Scientist: The target is a DUF3558 domain-containing protein from Streptomyces.

Target sequence: MKRSHLCGVLAIAALLASGCSSDKPGYDYSIPSRMCGVDVDKSAVKPLLPPGKEGKATEVGANDWKHHTCWVVVDKKRELAVSVARDSAVDDASKYGEEEYKNFRKTSLNEPVTSAGIGDDGAVAWMKCRPKPGQPQEEMPDFPYTHLVLKIHTAAEIDHRADLERFLRSYIPNLTEAWCT

Starting binder: MSAELAKKIKVKLKGKEYIFRRFDPYVYIAYDPNDPFAILEGNILRVYPIDSPKATVYIVDDDGVKEIK

A model of the two together, with the target as the first chain:
Amino acid sequence: MKRSHLCGVLAIAALLASGCSSDKPGYDYSIPSRMCGVDVDKSAVKPLLPPGKEGKATEVGANDWKHHTCWVVVDKKRELAVSVARDSAVDDASKYGEEEYKNFRKTSLNEPVTSAGIGDDGAVAWMKCRPKPGQPQEEMPDFPYTHLVLKIHTAAEIDHRADLERFLRSYIPNLTEAWCT
Amino acid sequence: MSAELAKKIKVKLKGKEYIFRRFDPYVYIAYDPNDPFAILEGNILRVYPIDSPKATVYIVDDDGVKEIK
């Protein structure tokens, strides 16, 4: 006598979402919880991304000790990019930011941040950072690696400065834990 | 005393002009949300498709840009 499992899987009631959900744009993709190999609060990332059907996080230079770039593509458009690099000095954030971002204004963040600013389409921050033991302390004779520079670009040009600041405050502590002594 | 490094440089590749901005002494980054992402490190150009970590790699020299296979 052959005993087969009767399709003993319960008849799962197919919960068809019958209703008027068609007028609610949603996030039909996963919000990343890591960016450039560093943990990030999803609630800090989500406001920087639009609703959409497909989302993909991509990372470049994941094993590069001096530079790491990552971005999120939503519906075939790169909506958020984060870049981290080691730097030998702090630039004048006002001059840099005015060239790279719209409506850029300097802002103050916690140590170890030494210079920062936010525009409509992104943000930049320099922070004190000694490389971890065993990493090169300089790439060139004239460039000792004493800082990190974090650059953020969003495709949206909507003023969301509070969201960008929240991201900076959430991400930077984890970034320095991962990259600095 | 170091020579002043250019803040921006332009590179033309396959009919597309990339405007690179200095990120650090050796690294320049070209970013436009509608374009491939590109990183220029020294004379090595890496161009990434919009959703892939695999780059096409080029050497940039005085004669132009040549793909490395």
């Amino acid at each position: 006598m052959k005993r087969s499992h009767l399709c003993g899987v319960l008849a799962i009631a197919a919960l068809l979402a019958s209703g008027c959900s068609s007028d609610k744009p949603g996030y039909d993709y996963s919000i990343p919880s890591r960016m450039c190999g560093v943990d990030v609060d999803k609630s800090a990332v989500k406001p920087l991304l639009p609703p959409g059907k497909e989302g993909k996080a991509t990372e470049v230079g994941a094993n590069d000790w001096k530079h790491h770039t990552c971005w999120v593509v939503v519906d075939k458009k790169r909506e958020l990019a984060v870049s981290v690099a080691r730097d030998s000095a702090v630039d004048d954030a006002s001059k840099y930011g005015e060239e790279e971002y719209k409506n850029f204004r300097k802002t103050s963040l916690n140590e170890p941040v030494t210079s920062a600013g936010i525009g409509d389409d992104g943000a930049v921050a320099w922070m004190k950072c000694r490389p971890k033991p065993g990493q090169p302390q300089e790439e060139m004779p004239d460039f000792p690696y004493t800082h990190l520079v974090l650059k953020i670009h969003t495709a949206a040009e909507i003023d969301h400065r509070a969201d960008l600041e929240r991201f900076l405050r959430s991400y930077i502590p984890n970034l320095t834990e991962a990259w600095c002594t | 005393m170091s020579a002043e490094l250019a803040k921006k440089i332009k590179v033309k590749l396959k009919g597309k002009e990339y405007i690179f901005r200095r990120f650090d002494p050796y690294v320049y980054i070209a970013y436009d949300p509608n374009d491939p992402f590109a990183i220029l490190e020294g004379n090595i150009l890496r161009v990434y498709p919009i959703d892939s970590p695999k780059a096409t790699v080029y050497i940039v020299d005085d004669d132009g840009v040549k793909e490395i296979k």

All structures and binding effects here are computed predictions rather than measurements.

Scientist: The first round makes L5V, F23R and D32E in the binder. What do the old residues touch?

Colleague: F23, on a strand, lies against the target's H67, S83, V84, A85, V149 and K151. In the loops, D32 has a backbone hydrogen bond with target R78, and L5 has no lasting contact. The result is a predicted loss, and the complex cannot be modelled reliably. A charge on that partly nonpolar patch is a plausible cause, though three mutations share the blame.

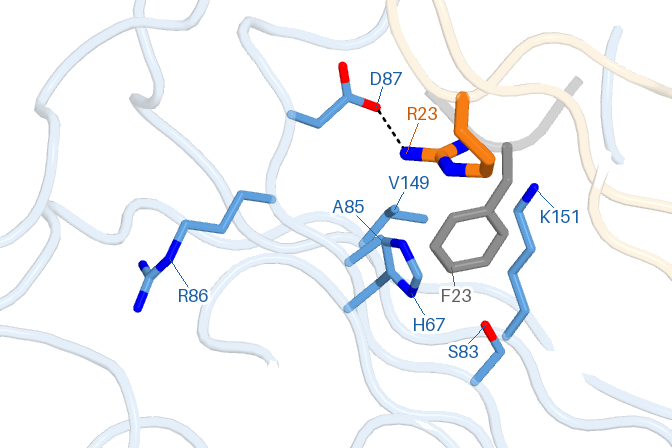
F23R near target H67, S83, A85, V149 and K151, with the old side chain gray, the new one orange and target residues blue. The close-ups each come from a single predicted structure, whose polar contacts are dashed; the description keeps to bonds found in a majority of the models.

Scientist: What about K7L, F23E and F37R?

Colleague: Binder K7 is a loop residue without a regular partner, F23 covers the same patch, and F37, on another strand, meets target T69, W71 and R78. This is also a predicted loss, with no trustworthy binding position. Trading two contacting rings for charges probably costs nonpolar packing, but neither change is isolated.

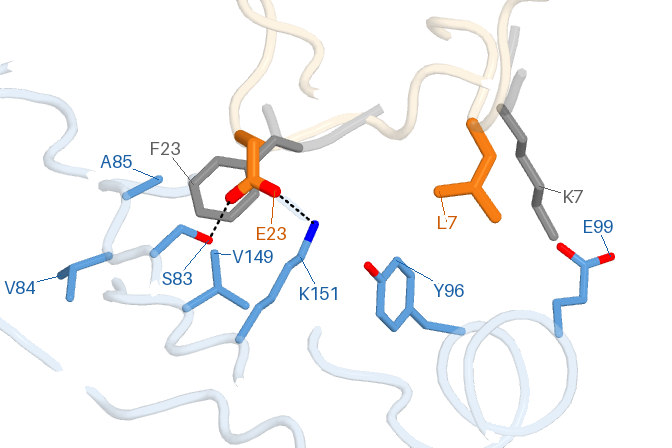
F23E and K7L, with target S83, A85, Y96, E99, V149 and K151.

Scientist: Next come F23L and D35G.

Colleague: F23 again starts on that patch, while binder D35, in a loop, makes a backbone hydrogen bond with target R78. The pair brings a large predicted gain and becomes the parent, the design that later rounds build on. L23 keeps target S83, A85, V149 and K151 but leaves H67 and V84. G35 retains the bond, and binder Y31 adds contacts with target T154 and A155. Leucine may fit more comfortably, or glycine may relax the loop.

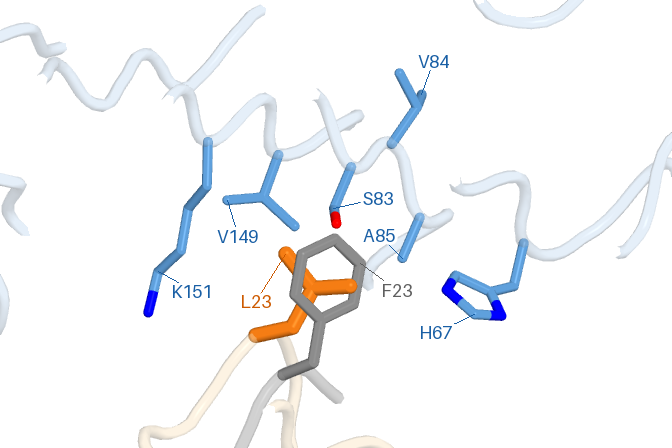
F23L beside target H67, S83, V84, A85, V149 and K151.

Scientist: And L23R alone?

Colleague: The leucine rests on target S83, A85, V149 and K151. Replacing it gives a large predicted loss and leaves the binder's placement uncertain. Arginine likely suffers from bringing a positive charge between nonpolar side chains and close to the target's lysine.

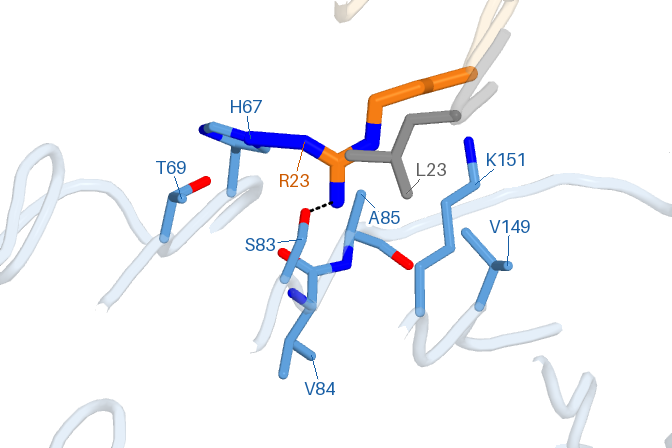
L23R among target H67, S83, A85, V149 and K151.

Scientist: How do Y26L and Y48I fare?

Colleague: Binder Y26 reaches from a loop to target E139 and M140, and Y48 extends from a strand onto target V60 and W71. Together they produce a predicted loss. L26 holds only E139, while I48 keeps both partners. Smaller side chains may cover these surfaces less well than rings, though either could be responsible.

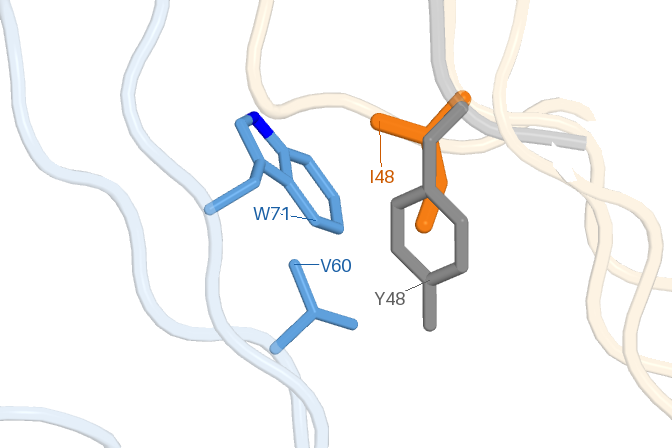
Y48I next to target V60 and W71.

Scientist: Suppose the mutations are Y26I and P36R.

Colleague: Y26 spans target E139 and M140, and the binder's loop proline only grazes target R78. The models show a predicted loss. I26 holds just M140, and R36 remains at the fringe of R78. Neither substitute at 26 spans both partners, which suggests tyrosine's reach matters, but removing the proline could also loosen its loop.

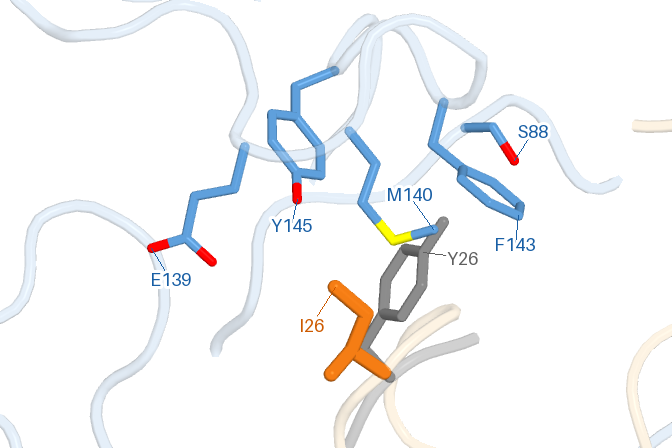
Y26I with target E139, M140, F143 and Y145.

Scientist: What does R21F do?

Colleague: In the parent, this strand arginine hydrogen-bonds to the backbone of target E99 and leans on E100, both in a helix. The swap yields a large predicted gain and is carried forward. F21 lies against both glutamates, and binder Y48 picks up a backbone hydrogen bond with target R78. Glutamate has nonpolar carbons below its charged tip, and a flat ring may cover them better than a flexible arginine does.

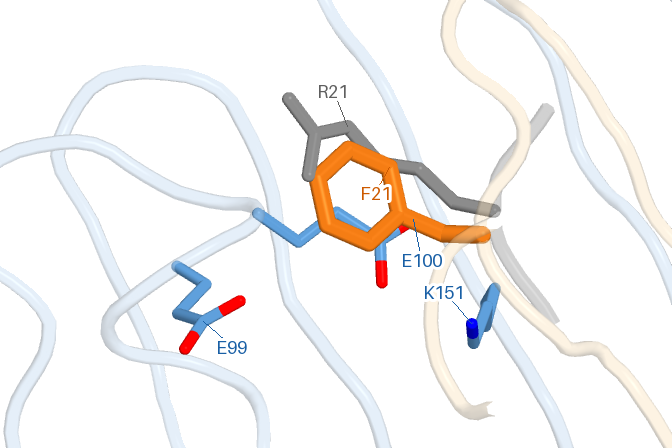
R21F beside target E99, E100 and K151.

Scientist: Now take Y31M, E41D and P53D.

Colleague: The binder's loop residue Y31 hydrogen-bonds to the backbone of target R78 and A155 and nestles against R78, A81, H153 and T154. Binder E41, on a strand, brushes target H67, and P53, in a loop, skims K56 and T58. A large predicted loss follows. M31 keeps only A81 and H153, D41 has no persistent contact, and D53 stays peripheral. The tyrosine's missing bonds are the likeliest cause.

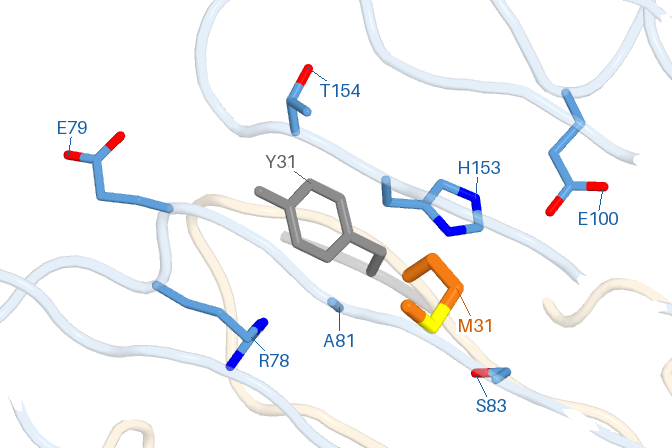
Y31M with target R78, A81, H153 and T154.

Scientist: What if Y31M is made by itself?

Colleague: It removes the same ring and its bonds to target R78 and A155, and that suffices for a large predicted loss. M31 still touches R78, A81 and H153, but both bonds and the T154 contact disappear. Backbone hydrogen bonds appearing elsewhere do not compensate. The site seems to need a ring carrying a hydroxyl, and methionine offers neither.

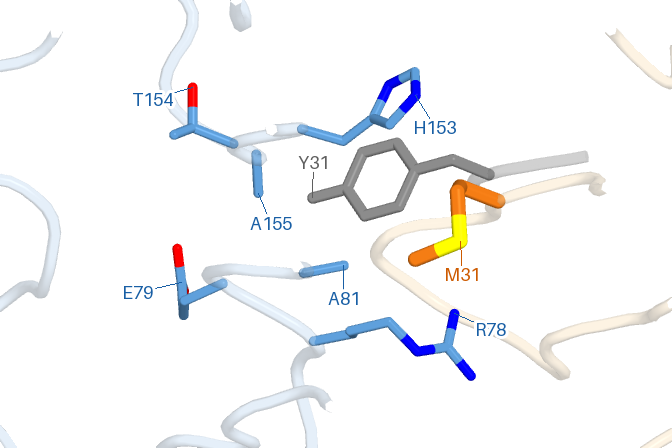
Y31M amid target R78, A81, H153, T154 and A155.

Scientist: Consider L23V, I29M and P33E.

Colleague: Binder L23 sits on its patch around target A85 and V149, while I29, on the next strand, lightly touches target S83, K151 and H153. The loop residue P33 contacts target K77 and A155 and shares a backbone hydrogen bond with R78. The trio causes a large predicted loss, with no dependable model of the complex. Valine may be too short, or the loop may need proline's stiffness.

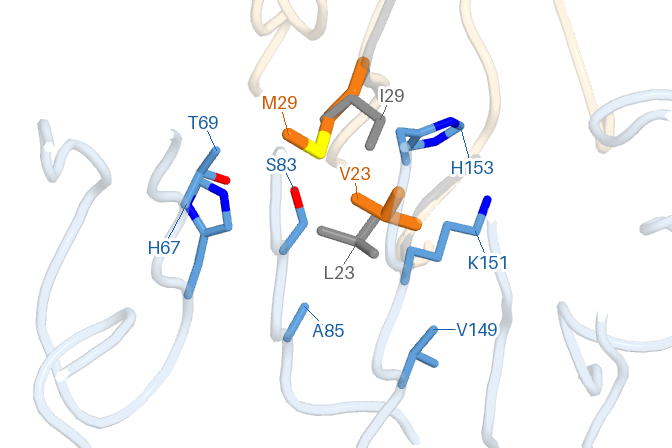
L23V and I29M, laid onto the parent's pose, with target H67, S83, A85, V149, K151 and H153.

Scientist: What happens with I50P?

Colleague: This binder loop isoleucine rests against target K76 and R78. Proline there means a large predicted loss. P50 instead touches target V73 and makes a backbone hydrogen bond with W71, while binder Y48 loses its bond to R78. Proline's constrained backbone probably redirects the loop away from that arginine.

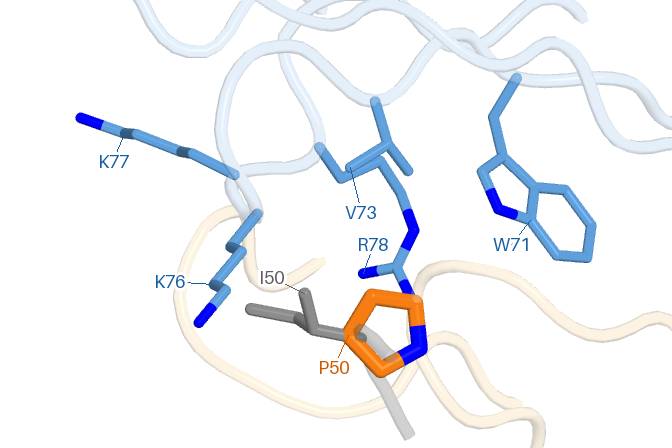
I50P near target W71, V73, K76, K77 and R78.

Scientist: And Y31M together with I50P?

Colleague: Both original residues touch target R78, with Y31 also bonding to A155 and I50 meeting K76. The combination is a large predicted loss. M31 shifts toward target V82, S83 and K151, P50 bonds to W71, and binder P33 loses its backbone bond with R78. The grip around that arginine appears to unravel.

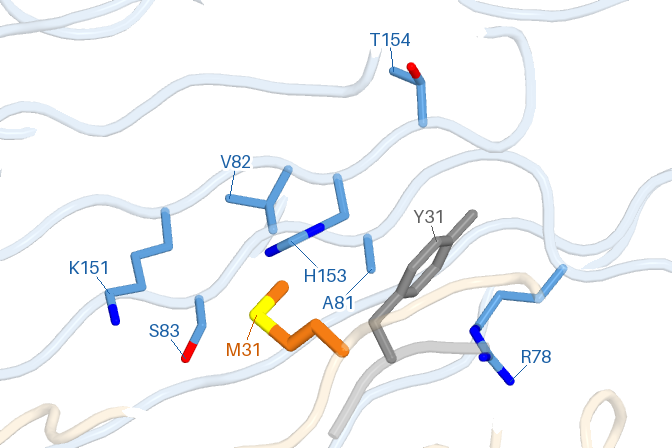
Y31M with target R78, A81, V82, S83, K151 and H153.

Scientist: How about E41D with I50P?

Colleague: Binder E41 is at the edge of target H67, and I50 lies on K76 and R78. Again the outcome is a large predicted loss. D41 remains marginal, and P50 trades the isoleucine's contacts for the W71 backbone bond. The proline alone can account for this, so it says little about aspartate.

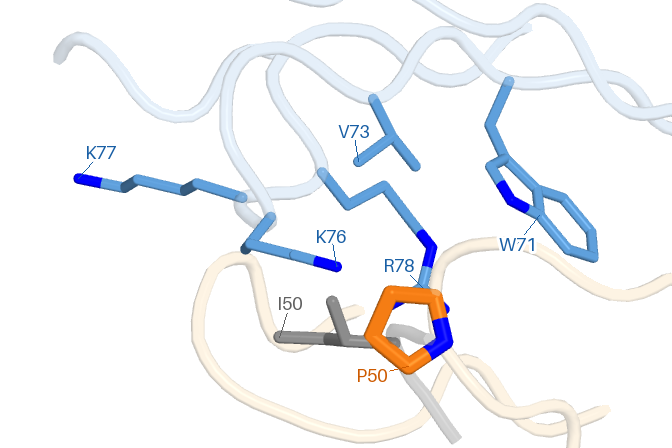
I50P alongside target W71, V73, K76 and R78.

Scientist: Another round combines A3L, Y31M and I50P.

Colleague: Binder A3 is a loop residue with no stable target contact, while Y31 and I50 flank target R78. This gives a predicted loss, and the binder shifts position. M31 again moves toward target S83 and K151, P50 bonds to W71, and binder L23 leaves S83. The loss is milder than without A3L, but L3 finds no steady partner, so its contacts don't explain why.

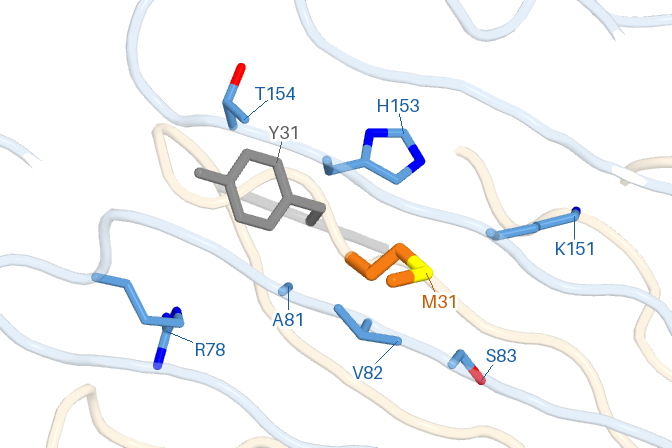
Y31M near target A81, V82, S83, K151 and H153.

Scientist: What comes of D24A, I29T and E41D?

Colleague: All three sit on binder strands. D24 contacts target A85, I29 skims S83, K151 and H153, and E41 brushes H67. They deliver a predicted gain and become the new parent. A24 lightly touches target A85, R86 and D87, and T29 grazes S83. D41 hydrogen-bonds to H67, although it lies near the like charge of target D64. Elsewhere, binder L5 meets target F143, K7 forms a salt bridge with D91, and P25 reaches D87. Removing an acid near D87 may help, as may the new bond, but no mutation earns the credit alone.

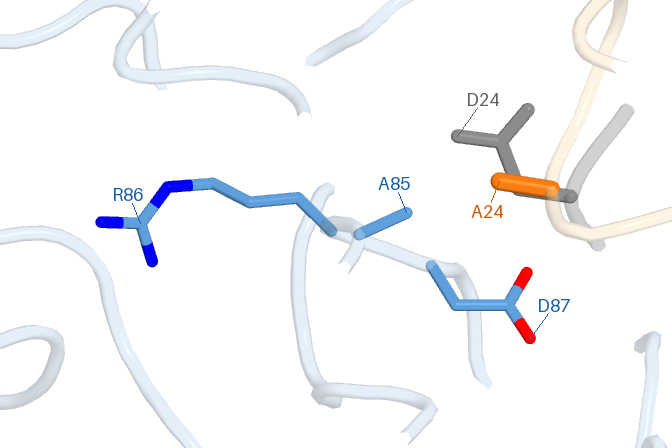
D24A beside target A85, R86 and D87.

Scientist: And Y31M with I50P on this parent?

Colleague: Y31 still bonds to the backbone of target R78 and A155, while I50 now lies against V73 and K76. The pair incurs a large predicted loss. M31 keeps only R78 and A81, and P50 bonds to W71. Binder K7 and R22 lose their salt bridges with target D91, suggesting the disturbance spreads across the interface.

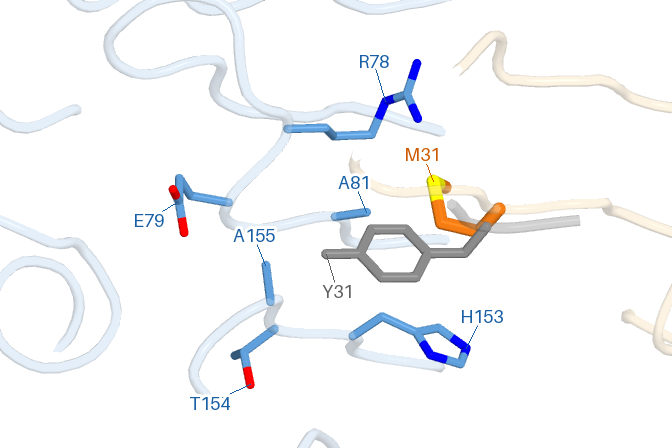
Y31M with target R78, A81, H153, T154 and A155.

Scientist: Which design is best overall?

Colleague: The one carrying R21F, F23L, D24A, I29T, D35G and E41D. It shows a large predicted gain over the start, and its interface is modelled with confidence.

Final binder: MSAELAKKIKVKLKGKEYIFFRLAPYVYTAYDPNGPFAILDGNILRVYPIDSPKATVYIVDDDGVKEIK

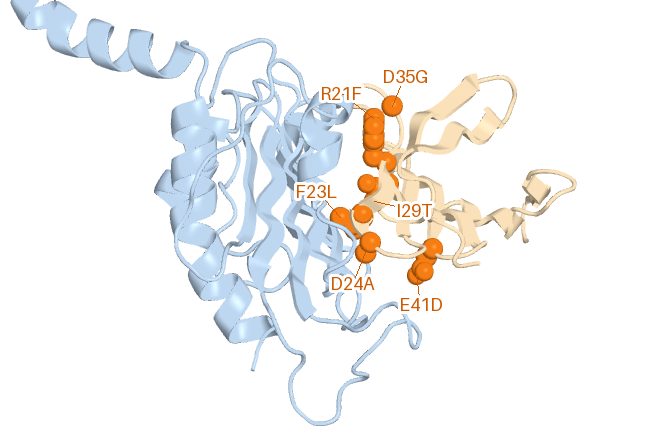
The final complex, with the target pale blue, the binder pale orange and side chains that differ from the start as orange spheres.

Scientist: So what does this target want from a binder?

Colleague: The predictions favor phenylalanine at binder position 21, over target E99 and E100, and tyrosine at 31, bonding to the backbone of R78 and A155. They also favor leucine at 23, against target A85, V149 and K151, and isoleucine at 50, near V73 and K76.

Less certainly, since these changed only in combinations, they favor keeping the binder's aromatic Y26, F37 and Y48 and its P33, along with small residues at 24 and 35, threonine at 29 and aspartate at 41. Binder K7, K8 and R22 add modelled salt bridges to target D91 and E99.

The predictions argue against a charge at 23, methionine at 31 and proline at 50. The extra backbone bonds that accompany those last two never make up for what is lost around target R78.